Varying a nanobody against an ArsR-family regulator

The target is an ArsR-family transcriptional regulator from Micrococcales, possibly a single domain of it.

Target sequence: MDESFDGAKIYRVLANDTRREILELLREPLKHFDNDKYLGYGLAIEGGICVQDIQRSLNISQSVASTYLKSMQDAGLLLSYRAGRWTYYRRDEKGIGAFSDWVRKTL

Starting nanobody (VHH): EVQLVESGGRLVRTGGSLRLSCAASGFTSSIHVMGWFRQAPGKEREVVAAINLDSGSAWHADFVKGRFTISRDNAKNTVYLQMNSLKPEDTAVYYCAALREVFLSLLPENYDYWGQGTQVTVSS

Predicted structure:
């Protein structure tokens, strides 16, 4: 568990429908995103999805996507990495699990 | 400063099974992805499978899907390759590799640490 864990912060982040939808899309990347594109870059799609592909899938602006993804990462729900000039996001299953446990215990 | 030691390679018959192990030692908190690669004589090294050590997310090459499974045991700093339904074309030296980055790279040139390899030979 991250020492900076804040269940209330996570709860507020997840109050937004689009941010919850991001988590759902990233649960099944092969279902929602182009695997051949990722293989062409030498990346396993299971390891993360770039901001542009998330933006396009949700039909939202780049600035909204970037802001949402950063806030979800800061809350401990996503992990990011850079490959070349692009930023990729995947679910942080440890952070998501910690939130699930926190909900069980406090609500 | 990470060392990788593969084991488990041997001669098996077609249709047989084999489990390879790769033990990591040294500065193991710095690695986040491990993969298995193979190289047959006269061929280029190719990715077989890779796994994220933190999340357990795994990838397998199409030519081994359904037959090989990568797995991890973080308590032992070890990854495994369970190889079932072995074919003569699986004959190769199998290499373990580790990566300090969190992305599941399929490219050998991105991996930071390599083992010396373990020979797998599949006979008819």
């Amino acid at each position: 568990m991250d020492e900076s864990f804040d269940g209330a912060k996570i709860y507020r982040v997840l109050a937004n429908d689009t941010r919850r939808e991001i988590l759902e899309l990233l649960r099944e990347p092969l279902k929602h995103f182009d695997n051949d594109k990722y293989l062409g870059y030498g990346l396993a799609i299971e390891g993360g999805i770039c901001v542009q592909d998330i933006q396009r899938s949700l039909n939202i602006s780049q600035s909204v996507a970037s802001t949402y993804l950063k806030s979800m990462q800061d809350a401990g729900l996503l992990l990011s990495y850079r490959a070349g000039r692009w930023t990729y996001y995947r679910r942080d299953e440890k952070g998501i699990g910690a939130f699930s446990d926190w909900v069980r215990k406090t609500l | 400063e990470v060392q990788l030691v593969e084991s488990g390679g041997r001669l098996v018959r077609t249709g047989g099974s084999l489990r390879l192990s790769c033990a990591a030692s040294g500065f193991t908190s710095s690695i986040h992805v491990m993969g298995w690669f193979r190289q047959a004589p006269g061929k280029e090294r190719e990715v077989v499978a890779a796994i994220n050590l933190d999340s357990g997310s795994a990838w397998h090459a199409d030519f081994v899907k359904g037959r090989f499974t990568i797995s991890r045991d973080n308590a032992k700093n070890t990854v495994y390759l369970q190889m079932n339904s072995l074919k003569p074309e699986d004959t190769a030296v199998y290499y373990c590799a580790a990566l300090r980055e969190v992305f599941l790279s399929l490219l050998p040139e991105n991996y930071d640490y390599w083992g010396q390899g373990t020979q797998v030979t599949v006979s008819s």

Both chains are numbered sequentially, without an antibody numbering scheme. The target's site combines loop residues G42, L43 and A44, helix residues L39, Y41, E46, G47 and K94, and strand residues L79, Y81, R82, A83 and R90. All structures and outcomes here come from prediction rather than measurement. Each variant is compared with its parent, the best design up to that point.

1. Q: The starting nanobody has no reliable pose, so the contacts of its CDR2 residues N52 and S55 are unknown. What do N52L and S55D do together? A: The pair is computed to be strongly favorable and becomes the parent. D55 forms a salt bridge with target R90, while L52 grazes target G47 and R90. Charge pairing beside a nonpolar side chain plausibly anchors CDR2, though this variant cannot divide the credit.

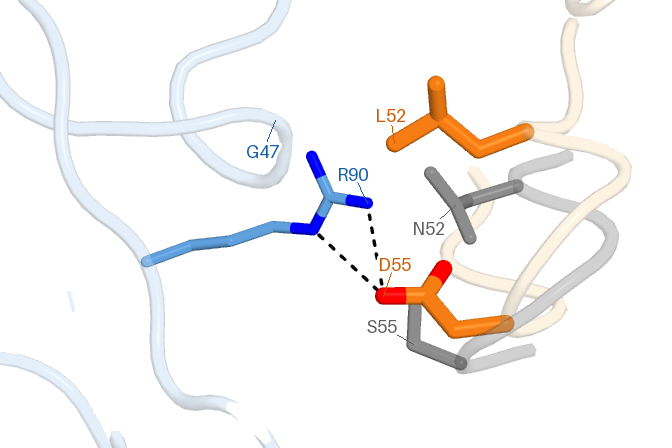
N52L and S55D with target G47 and R90; close-ups show old side chains in gray, new ones in orange and target residues in blue. Throughout, dashed lines are the polar contacts of just the one model drawn; the description keeps to bonds found in a majority of the models.

2. Q: Binder S105, in CDR3, lightly touches target G42. How does S105I fare? A: It is computed to be strongly unfavorable, and the nanobody loses its defined pose. A bulkier, branched side chain may crowd the target loop or distort CDR3.

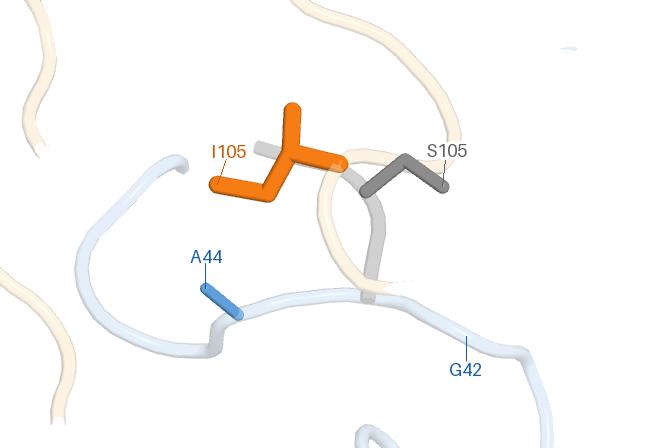
S105I with target G42 and A44.

3. Q: Binder L52 only brushes target G47 and R90. What follows from L52Q? A: The mutation is computed to be unfavorable. Q52 keeps a faint contact with R90, but a salt bridge between binder D54 and R90 disappears. Leucine may support the neighboring charge pair better than polar glutamine does.

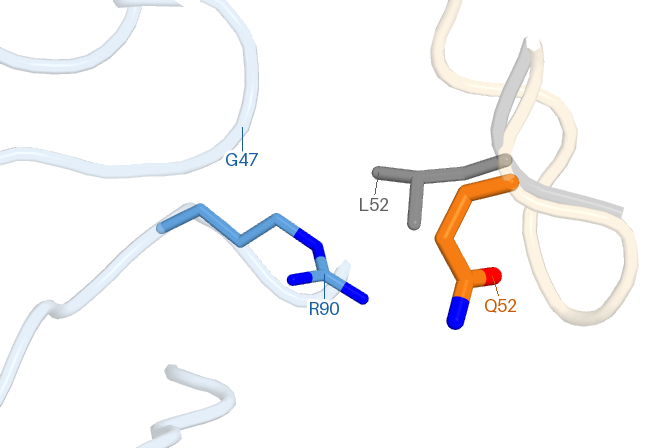
L52Q with target G47 and R90.

4. Q: Binder D55 pairs with target R90. In CDR3, L104 rests against target A44 and G47 and shares a backbone-to-backbone hydrogen bond with A44. What happens with D55G plus L104E? A: This combination is computed to be strongly unfavorable, leaving no dependable pose. Glycine cannot form the salt bridge, and glutamate would bring charge to a nonpolar contact near target E46. Either mutation, or both, could be responsible.

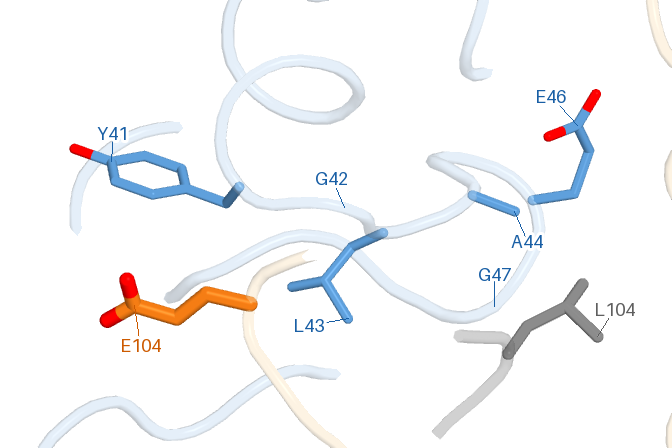
L104E laid onto the parent's pose, with target Y41, G42, L43, A44, E46 and G47.

5. Q: Binder L106, in CDR3, lies against target G42, L43 and A44, its backbone hydrogen-bonded to that of G42. What is the effect of L106E? A: The result is computed to be strongly unfavorable, and the nanobody cannot be placed reliably. This stretch of target loop probably offers too little compensation for pulling a carboxylate out of water.

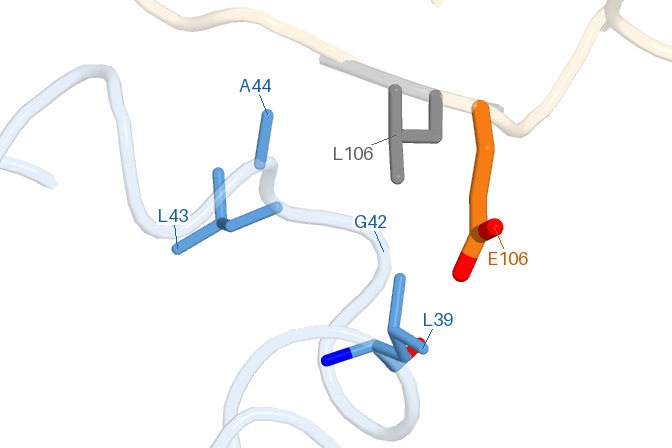
L106E laid onto the parent's pose, with target L39, G42, L43 and A44.

6. Q: How does L52S, which shortens the binder side chain grazing target G47 and R90, compare with the parent? A: Serine is computed to be strongly unfavorable, with no settled pose. Leucine's nonpolar bulk seems to matter more than its light contacts suggest, perhaps by shaping CDR2.

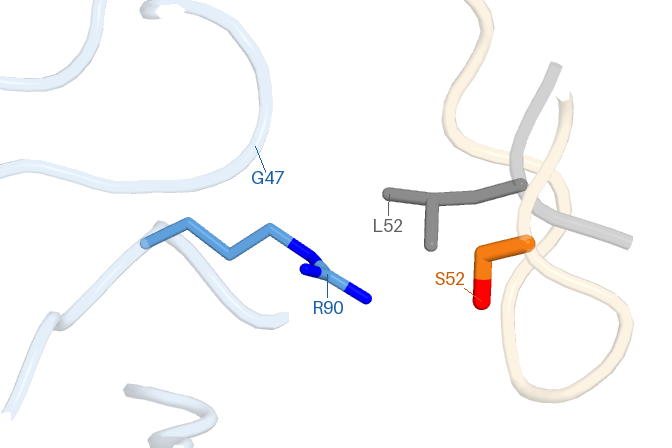
L52S with target G47 and R90.

7. Q: What if L106R puts a positive charge where the binder's leucine covers target G42, L43 and A44? A: This too is computed to be strongly unfavorable, and no trustworthy pose emerges. Since both charges fare poorly, the likely requirement is nonpolar packing against the loop.

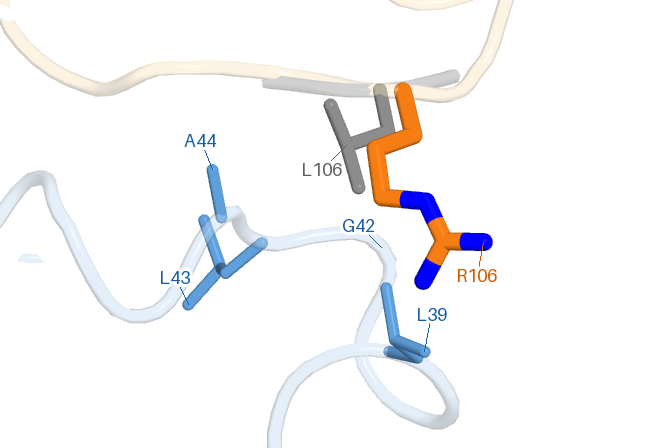
L106R laid onto the parent's pose, with target L39, G42, L43 and A44.

8. Q: L52Y places an aromatic ring where the binder's leucine skims target G47 and R90. How does it fare? A: Tyrosine is computed to be strongly unfavorable, leaving the pose unresolved. Its rigid ring or its hydroxyl may be hard to accommodate, but there are no dependable contacts to check this against.

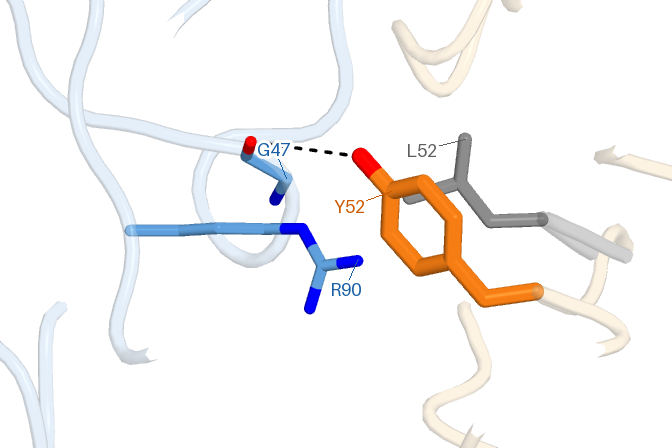
L52Y with target G47 and R90.

9. Q: Binder V102, in CDR3, sits against target Y81. What does V102F do? A: It is computed to be favorable and is carried forward. F102 gives up the Y81 contact and makes a backbone hydrogen bond to target R90, while binder D55 gains contact with target E93. Because a phenyl ring cannot supply that bond, it probably acts indirectly, by shifting how CDR3 sits.

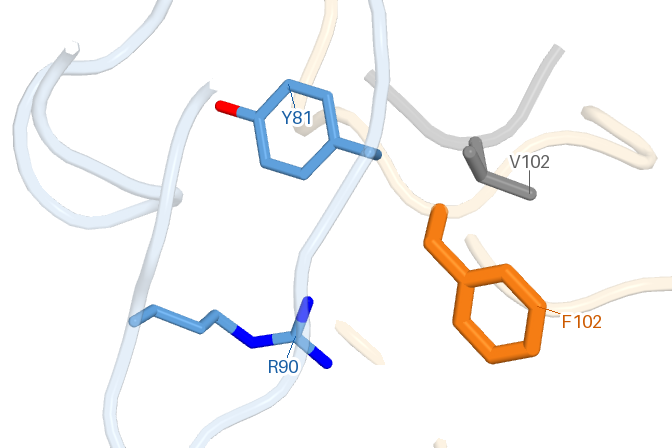
V102F with target Y81 and R90.

10. Q: In this parent, binder L52 presses against target R90, and CDR3 residue L107 meets target G42. What comes of L52D with L107F? A: Together they are computed to be strongly unfavorable, with no reliable pose. Aspartate may share the drawback of other polar residues at 52, despite the nearby arginine. The effect of L107F alone is unknown.

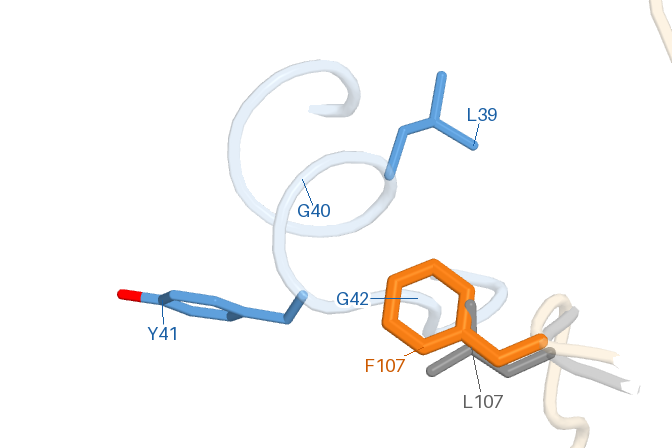
L107F with target L39, G40, Y41 and G42.

11. Q: Binder L52 and D54 both engage target R90, by packing and by a salt bridge respectively. How do L52F and D54G fare together? A: The variant is computed to be unfavorable. F52 still lies against R90, but G54 only grazes target K94. Binder F102 gains contact with target Y81, while binder D55 and W59 lose target E93 and L39 respectively. The missing charge, a looser CDR2 or the larger ring could each contribute.

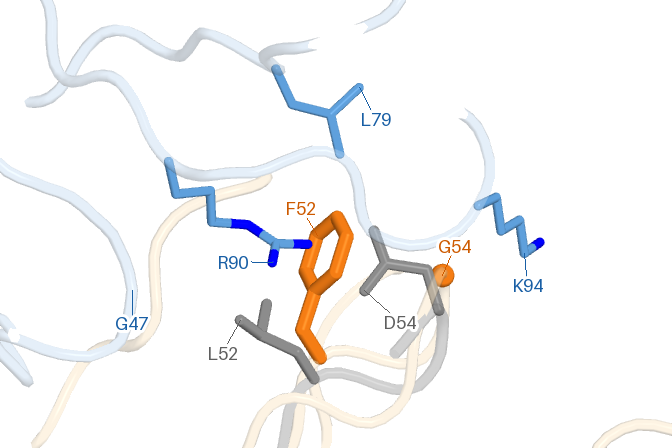
L52F and D54G with target G47, L79, R90 and K94.

12. Q: Binder L104 fits against target A44 and G47, with a backbone hydrogen bond to A44. What is the effect of L104Y? A: It is computed to be strongly unfavorable. Y104 keeps those contacts and adds target E46, while binder W59 loses target L39. The ring may displace its neighbors, but the contacts do not explain so large a drop.

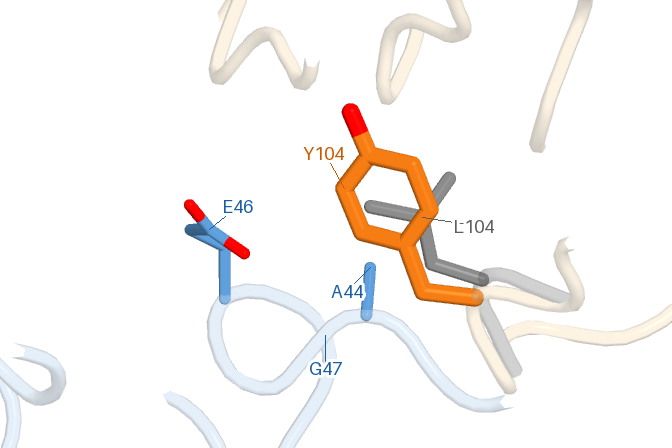
L104Y with target A44, E46 and G47.

13. Q: Binder F103, in CDR3, nestles against target L43 and Y81. What does F103W change? A: The mutation is computed to be about neutral, so the parent stays. W103 keeps both contacts and also reaches target R82 and A83, while binder D55 loses target E93. This patch appears to accept either aromatic residue, with no net benefit from the extra surface.

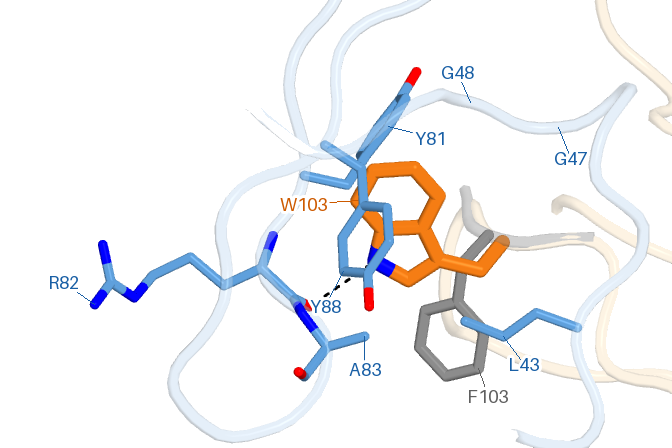
F103W with target L43, G47, G48, Y81, R82, A83 and Y88.

14. Q: Binder W59, in CDR2, leans on target L39 and A44. How does W59H compare? A: Histidine is computed to be roughly neutral and is not kept. It retains A44 and trades L39 for packing and a hydrogen bond with target E46; binder D55 also loses target E93. The polar gain may simply offset the lost packing.

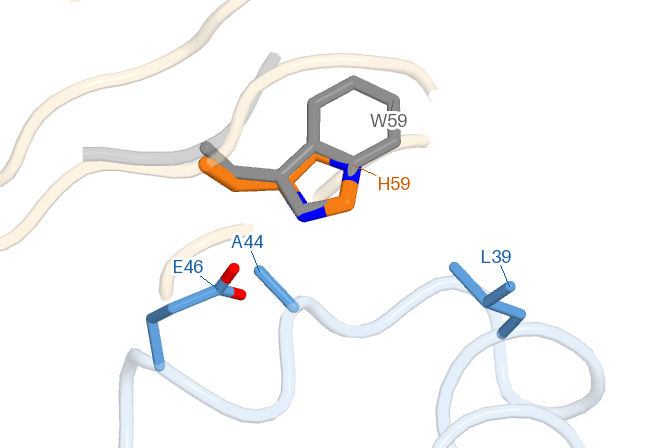
W59H with target L39, A44 and E46.

15. Q: Binder S57, in CDR2, just reaches target E46. What happens with S57I? A: Isoleucine is computed to be favorable, and this variant becomes the parent. I57 packs against E46, although binder D54 loses its salt bridge with target R90 and binder D55 its contact with target E93. Covering the nonpolar part of the glutamate may outweigh those losses.

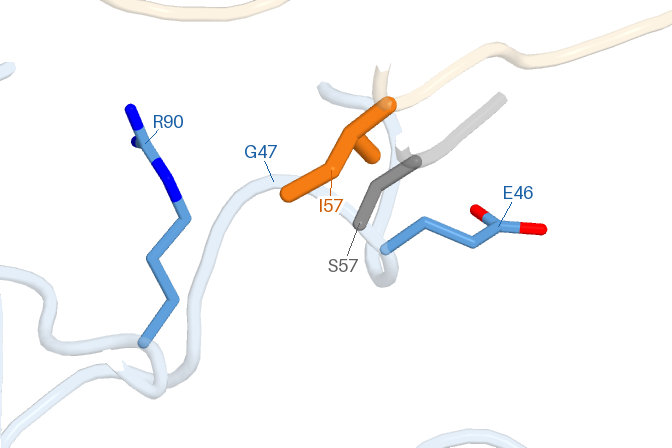
S57I with target E46, G47 and R90.

16. Q: Binder L52 still lies against target R90. What does L52W do? A: Tryptophan is computed to be strongly unfavorable. W52 also packs against R90, so the contacts alone give no explanation. As with tyrosine, a large, rigid ring may fit the available space poorly.

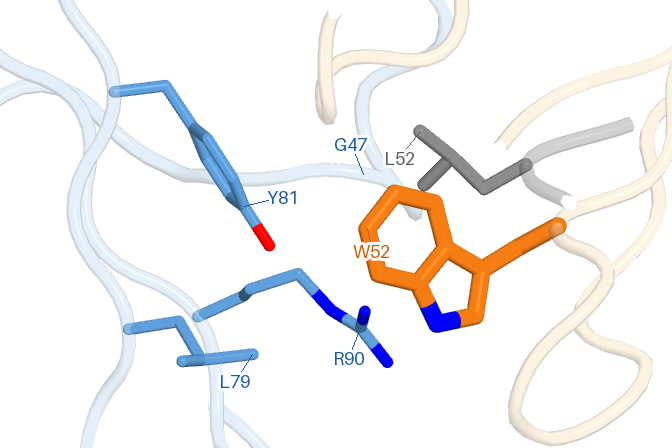
L52W with target G47, L79, Y81 and R90.

The best design overall is variant 15, carrying N52L, S55D, S57I and V102F. Relative to the start it is computed to be strongly favorable, and its interface is predicted with moderate confidence.

Final sequence: EVQLVESGGRLVRTGGSLRLSCAASGFTSSIHVMGWFRQAPGKEREVVAAILLDDGIAWHADFVKGRFTISRDNAKNTVYLQMNSLKPEDTAVYYCAALREFFLSLLPENYDYWGQGTQVTVSS

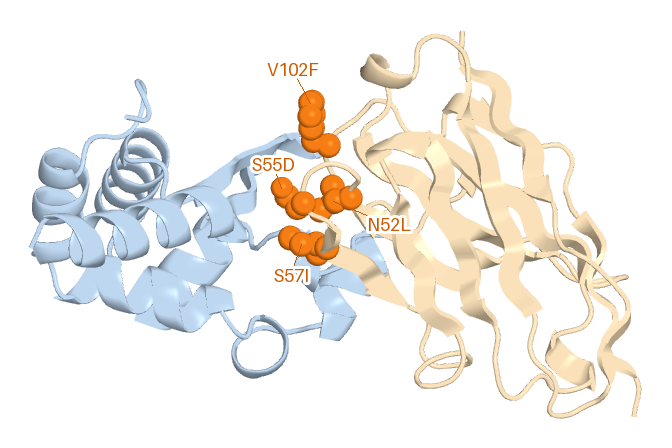
The whole final complex, with the target pale blue, the binder pale orange and side chains that differ from the start as orange spheres.

In CDR3, the predictions favor a nonpolar stretch laid along the target loop from G42 to A44. Binder L104 and L106 carry this contact through packing and backbone hydrogen bonds, with L107 also meeting G42. Either phenylalanine or tryptophan at binder position 103 covers target L43 and Y81. Phenylalanine is preferred to valine at 102, although it is not among the main final contacts, and serine to isoleucine at 105.

In CDR2, the predictions favor a medium-sized nonpolar leucine at 52 together with an acidic D55, both facing target R90, and isoleucine at 57 against target E46. Binder position 59 accepts tryptophan or histidine, and the salt bridge from D54 appears dispensable once I57 is present. The predictions argue against polar residues or large rings at 52, tyrosine and possibly glutamate at 104, and either charge at 106.